# A minibinder on the strand edge of a cadherin-like domain

The starting design is a 94-residue minibinder that lays its third strand along an exposed strand of its target, a dystroglycan-type cadherin-like domain-containing protein from Massilia. Every structure and binding effect described here is inferred by computation, not observed in an experiment.

Target sequence: MSLGTFTKQPIEKLDYDVLYDDWLTPGDGLGVVKVTIDKPGLTSPRQNVSSSALKVWIAGGTDGVTYKVTVTAETDDGRIKQDEFKIKVKEY

Starting design: SFQQQQRNAAEAAKKLREVAADMEKNDGLDVKVEVNERRDGGRNIVSVLLEVAKKGAGPDDAVTALVNVKPKTTAATIFRKGKRALKVLKKDVQ

Modelled complex:
Amino acid sequence: MSLGTFTKQPIEKLDYDVLYDDWLTPGDGLGVVKVTIDKPGLTSPRQNVSSSALKVWIAGGTDGVTYKVTVTAETDDGRIKQDEFKIKVKEY
Amino acid sequence: SFQQQQRNAAEAAKKLREVAADMEKNDGLDVKVEVNERRDGGRNIVSVLLEVAKKGAGPDDAVTALVNVKPKTTAATIFRKGKRALKVLKKDVQ
């Protein structure tokens, strides 16, 4: 599922939250989360996971490039959800 | 107890670093295993960060996963999930 498109400047280091509360069933929670970026230049220097949320820090990127960040979450009960958001890097 | 979370994560990370060393020696990979901790709203959030790249590829070509460490998550469970995640990350970079 697409979670939207966000703009950042190359120098900025920003955090993005992925919330799973509406998708998780009672008693289940996030177990393992994988983060993938489709092109080089954009990095994720830090990530934090809780039972119901993921915080992804995004840094860098090349001016004029749009990146796709894909998040694949597996729960303790074995449910898997994949979401993506786009980062459009633009210098102003 | 969050001290127990930290100890369980450190124990599992130690074993995962052995797996990582084998991957670096045998598969031509750079593998990072790091225990992360932060305080959020009075709660201690613990995870194990796994990062895999082809040797010499640099951080831009690395893929990552996090194993969430909950208060009751055992070191054995963290290790099992971490080892499976490393296998997945290895496939992703190759």

Binder residues Thr64, Leu66 and Asn68 pair through backbone hydrogen bonds with the target's Val35, Val33 and Gly31, respectively. On one flank, the binder's second helix gathers Val88, Leu89 and Asp92 around target Lys34. On the other, Arg38 of the binder's first strand meets target Asn48. Binder Lys70 and Lys81 form salt bridges with target Asp76, while binder Asp60 rests on the target loop at Pro40 and Gly41.

All mutations are in the binder. Each mutant is compared with the parent sequence, meaning the best design up to that point.

## The paired strand and its flanks

Leucine in place of Asn68 is predicted to be harmful. Besides pairing with target Gly31, this strand 3 asparagine hydrogen-bonds to the backbone of target Leu30 and Ser50 and lies against Val49. The mutant cannot be placed reliably on the target. Leucine is similar in size but has no amide, so the site probably wants a side chain that can satisfy exposed backbone groups.

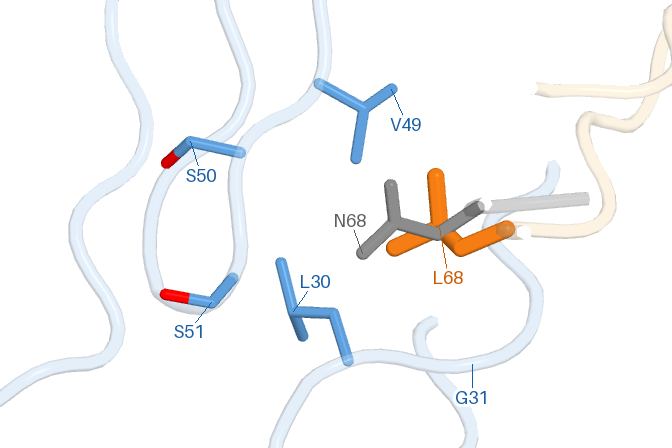
Leucine (orange) in place of Asn68 (gray), with target Leu30, Gly31, Val49, Ser50 and Ser51 in blue. Here and below, any dashes link polar atoms that lie close in one sampled model; the text goes by what most predictions agree on, which may be fewer bonds.

With histidine in place of Arg38, predicted affinity rises sharply. The arginine both touches and hydrogen-bonds to target Asn48, whereas histidine only touches it, so the contacts do not explain the gain. A compact ring may simply be easier to accommodate than a long, charged chain. This mutant becomes the parent sequence.

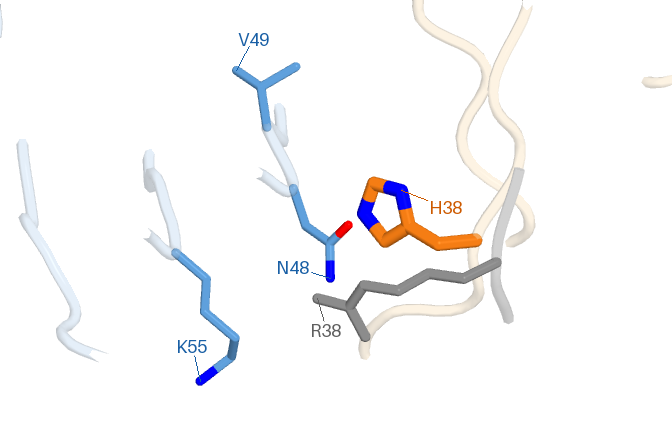
Histidine in place of Arg38, near target Asn48, Val49 and Lys55.

Alanine in place of Leu66 brings a predicted loss. The backbone pairing with target Val33 survives in the middle of strand 3, but a methyl group cannot reach target Gln47 and Val49 as leucine does. Binder Thr64 picks up a hydrogen bond to target Gln47, and binder Asn68 settles against target Ser50, apparently without making up for the missing nonpolar bulk.

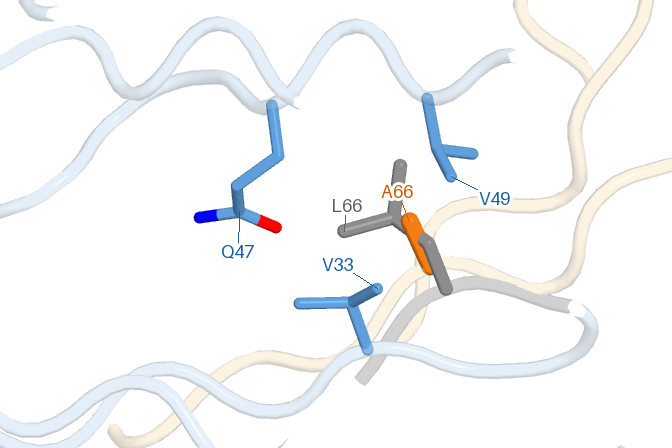
Alanine in place of Leu66, with target Val33, Gln47 and Val49.

A mutant with serine in place of Leu89 is far less likely to bind, by the model. The leucine extends from helix 2 to lie against target Lys34, and no dependable complex emerges without it. Lysine has a long hydrocarbon stem beneath its charge, which leucine presumably covers much better than a small, polar serine can.

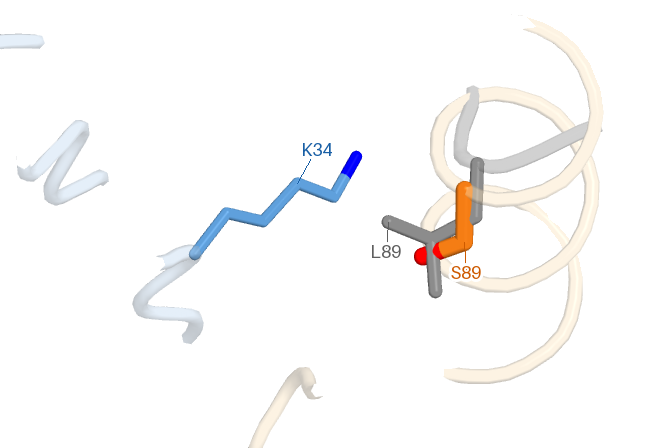
Serine in place of Leu89, beside target Lys34.

Tyrosine in place of Leu66, together with methionine in place of Val67, has a strongly negative predicted effect. In the parent sequence, Leu66 fits against target Gln47 and Val49, while its strand neighbor Val67 only grazes target Gly31 and Val32. The mutant's position on the target is uncertain. Either larger side chain might crowd the paired strands, but this pair cannot say which.

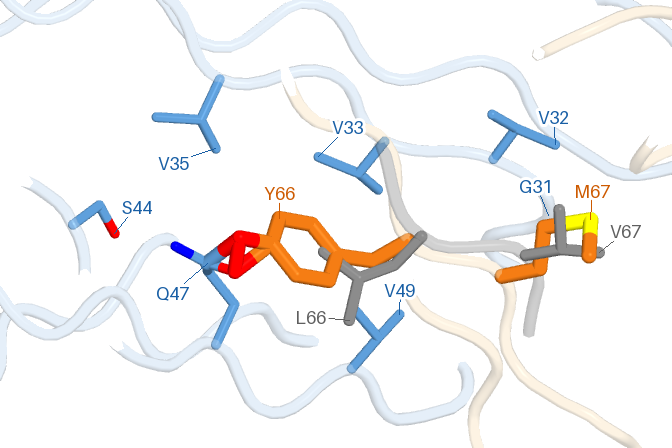
Tyrosine in place of Leu66 and methionine in place of Val67, with target residues including Val32, Val33, Gln47 and Val49.

Predicted affinity falls with glutamate in place of Val63. This strand 3 valine rests on target Thr36, whereas glutamate only brushes Val35 and Thr36, and binder Asp60 gains a contact with target Thr43. The cost may come from glutamate itself, which favors strands less and adds negative charge close to binder Asp60 and Asp61.

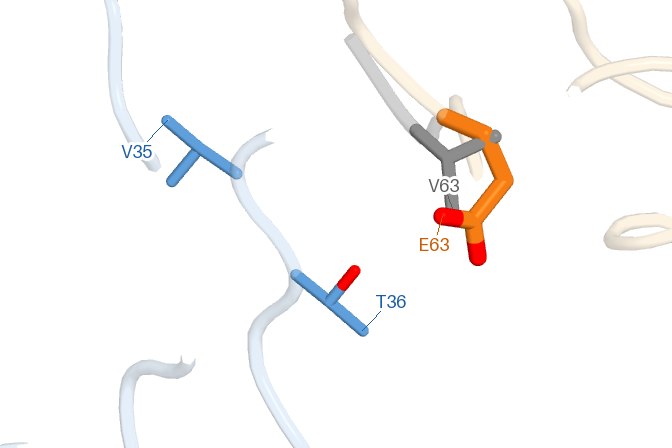
Glutamate in place of Val63, beside target Val35 and Thr36.

## Opposite the target's acidic residues

Glutamate in place of Lys70 and glycine in place of Lys81 together give a large predicted loss. Both lysines form salt bridges with target Asp76. Lys70, in a loop, also hydrogen-bonds to the backbone of target Gly29 and Leu30, and Lys81, in helix 2, leans on target Val32. The model finds no convincing arrangement for the mutant. Charge repulsion, lost salt bridges and a helix loosened by glycine could all contribute.

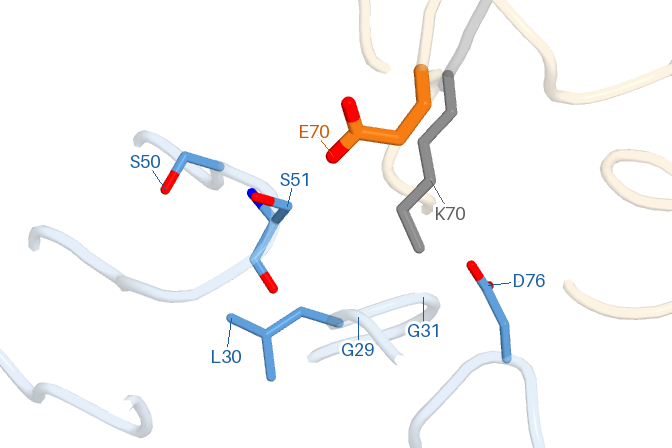
Glutamate in place of Lys70, with target residues including Gly29, Leu30, Ser51 and Asp76.

Methionine in place of Arg84 is predicted to be harmless, though it offers no gain and is not kept. The arginine in helix 2 forms a salt bridge with target Glu74, while methionine makes no lasting contact. That bridge seems to be worth little, as is common when water competes for exposed charges.

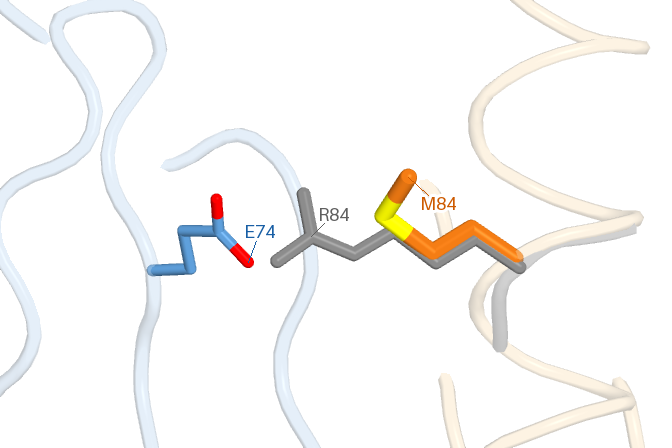
Methionine in place of Arg84, near target Glu74.

Combining arginine in place of His38 with proline in place of Arg84 is predicted to be very harmful. The parent residues contact target Asn48 and Glu74, respectively, and the mutant has no trustworthy bound structure. Arginine at position 38 has already compared poorly with histidine, so that reversal could be enough. Proline may also disrupt helix 2, but its share is unknown.

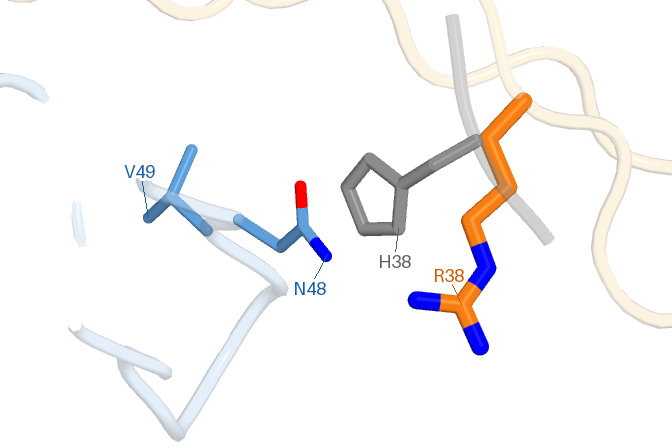
Arginine in place of His38, with the mutant laid onto the earlier design's pose, beside target Asn48 and Val49.

## Strand 3 and the face of helix 2

Valine in place of Thr64 produces a large predicted gain. Both residues pair with the backbone of target Val35, but valine also packs against that residue. The two side chains have nearly the same branched shape, with a methyl replacing the hydroxyl, which suggests that this spot prefers a nonpolar group. Val64 joins His38 in the parent sequence.

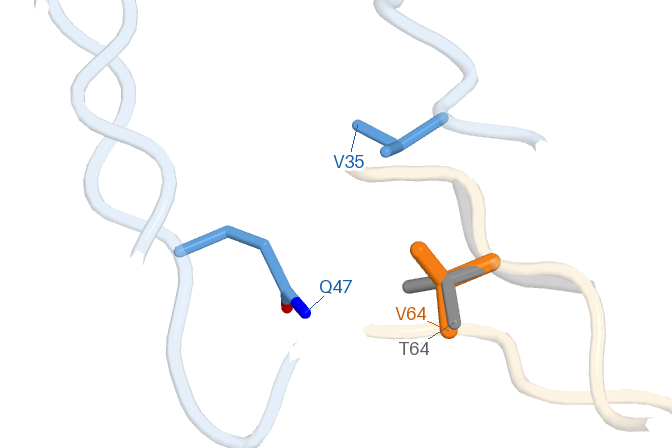
Valine in place of Thr64, with target Val35 and Gln47.

With aspartate in place of Val67 and tyrosine in place of Lys81, predicted affinity falls steeply. Val67 lies at the margin of target Gly31 and Val32, and Lys81 reaches across target Val32 to Asp76. The mutant's contacts cannot be assigned with confidence. Aspartate is a poor strand former and tyrosine cannot make the salt bridge, so either could be responsible.

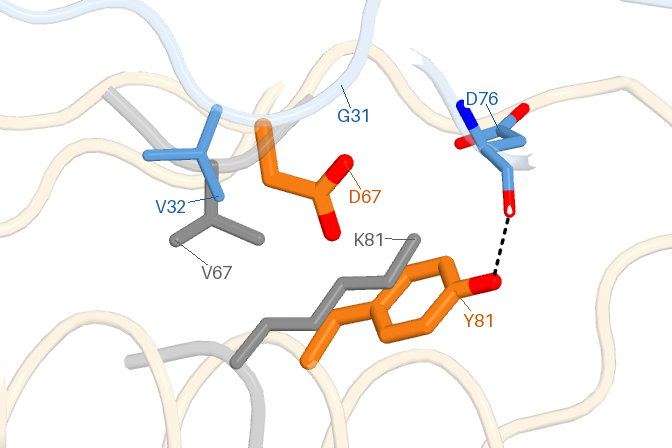
Tyrosine in place of Lys81 and aspartate in place of Val67, near target Gly31, Val32 and Asp76.

The predicted effect of tyrosine in place of Asp92 is strongly negative. From helix 2, the aspartate lies against target Lys34 and pairs with its charge. Tyrosine rests on target Thr36 instead, and binder Lys70 loses its contact with target Ser51. Aromatic packing appears to be a poor substitute for this salt bridge.

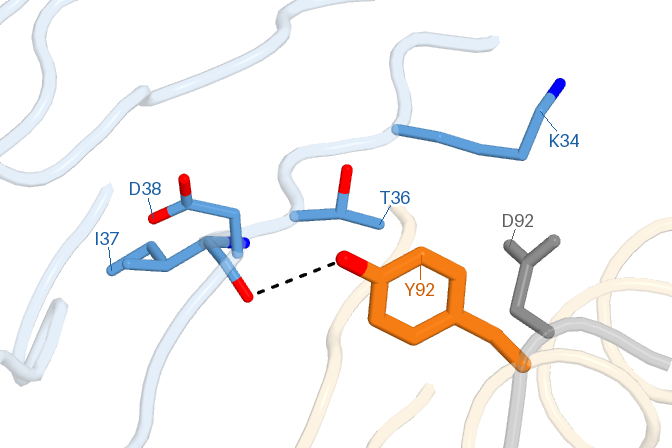
Tyrosine in place of Asp92, with target Lys34, Thr36, Ile37 and Asp38.

Alanine in place of Val63 leaves predicted affinity about the same, and the parent sequence keeps valine. Packing on target Thr36 dwindles to a light touch on Val35 and Thr36, and binder Val64 no longer presses on target Val35, so neither contact seems essential here. The earlier predicted loss with glutamate therefore probably reflects what glutamate introduces more than what valine supplies.

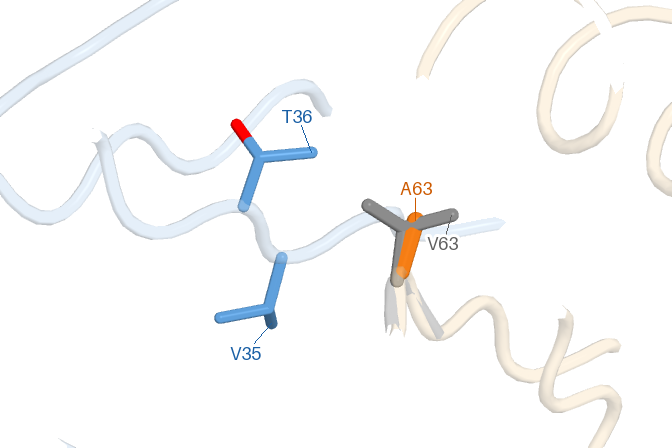
Alanine in place of Val63, beside target Val35 and Thr36.

Lysine in place of Asp92 makes the design much less likely to bind, by the model. Like tyrosine, it gives up the salt bridge with target Lys34 and lies on Thr36. Binder Val64, Lys70 and Leu89 also lose their packing against target Val35, Ser51 and Lys34, respectively. Like charges may repel, but the feature common to both substitutions is the missing carboxylate.

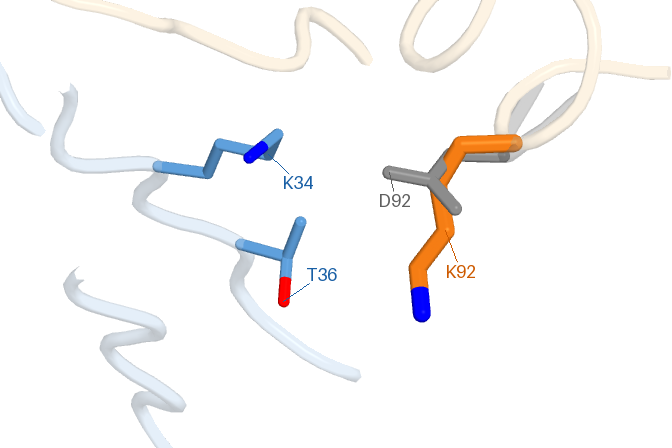
Lysine in place of Asp92, with target Lys34 and Thr36.

Methionine in place of Val67, now on its own, brings a large predicted loss. Valine hardly meets the target, whereas methionine sits against target Val32. Binder Lys81 loses its own contact with Val32, and binder Lys70 trades packing on target Ser51 for packing on Asp76. The longer side chain seems to displace its neighbors. It could also account for the earlier pairing with tyrosine at position 66, leaving that tyrosine's effect unresolved.

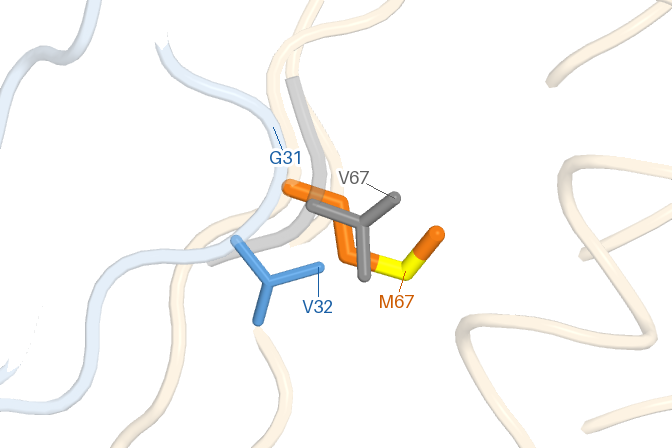
Methionine in place of Val67, beside target Gly31 and Val32.

Glutamate in place of Val88 is predicted to be neutral and is not carried forward. The valine in helix 2 lies against target Lys34, while glutamate only skims it. No salt bridge appears, a reminder that opposite charges placed near each other do not necessarily pair.

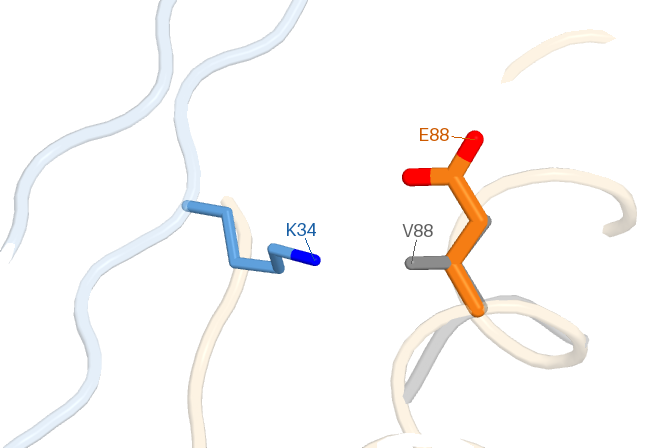
Glutamate in place of Val88, near target Lys34.

## Loops and the rim of the interface

Threonine in place of Asp60 is predicted to be harmful. In the current parent sequence this loop residue rests on target Thr43, and threonine does the same, so the contacts offer no explanation. Aspartate may better suit the shape of the loop or the local charge.

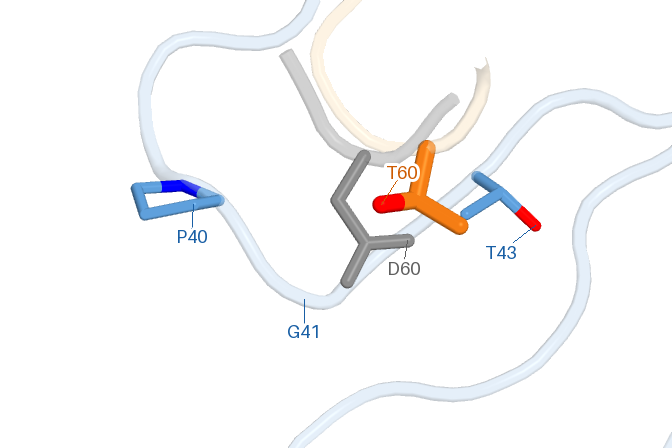
Threonine in place of Asp60, with target Pro40, Gly41 and Thr43.

Predicted affinity is essentially unchanged by glutamate in place of Asp40, so the aspartate stays. Either residue at this strand 1 position makes only glancing contact with target Ser50. With the charge preserved and so little contact, an extra methylene presumably has little to disturb.

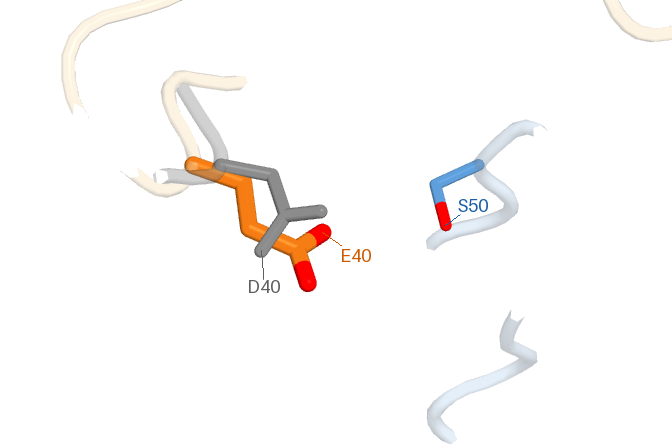
Glutamate in place of Asp40, near target Ser50.

Arginine in place of Asp61, along with arginine in place of Lys81, is predicted to be helpful. In the loop, Arg61 lies against target Pro40, which the aspartate scarcely reaches, and binder Asp60 now touches target Gly41 and hydrogen-bonds to its backbone. In helix 2, Arg81 keeps the lysine's contact with target Val32 and its salt bridge to Asp76. The new contacts are in the loop, but neither mutation is tested alone, so the credit belongs to the pair. Both are kept.

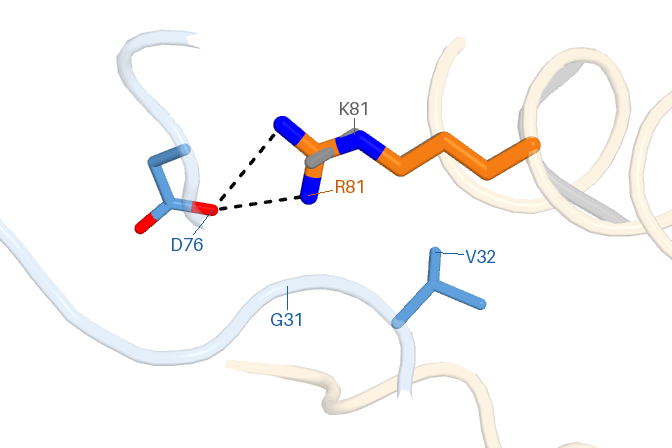
Arginine in place of Lys81, with target Gly31, Val32 and Asp76.

## The interface as a whole

The best design in the series carries His38, Arg61, Val64 and Arg81. By the model, it is far more likely to bind than the starting design, and its interface is predicted with confidence.

Final design: SFQQQQRNAAEAAKKLREVAADMEKNDGLDVKVEVNEHRDGGRNIVSVLLEVAKKGAGPDRAVVALVNVKPKTTAATIFRRGKRALKVLKKDVQ

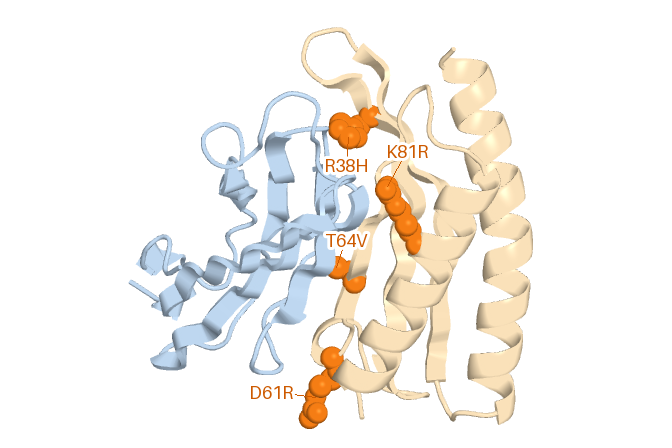
The final complex, with the target in pale blue, the binder in pale orange and the side chains that differ from the start as orange spheres.

The predictions favor a binder that pairs a strand with target Gly31, Val33 and Val35 and matches each side chain to its surroundings. That means nonpolar valine at binder position 64, leucine's bulk at 66 against target Gln47 and Val49, and an amide at 68 for the backbone of target Leu30 and Ser50. Target Lys34 is best met by both a hydrophobic residue at binder position 89 and a carboxylate at 92. Histidine is preferred to arginine at binder position 38. The best design also offers positive charges at 70 and 81 to target Asp76, and aspartate at 60 with arginine at 61 to the target's Pro40 loop, although the evidence for 61, 70 and 81 comes only from paired mutations.

Binder positions 40, 84 and 88 tolerate the single substitutions tried, and 63 accepts alanine. The predictions argue against glutamate at 63, the longer methionine at 67, trading the leucines at 66 and 89 for small residues, and giving up the amide at 68 or the negative charge at 92.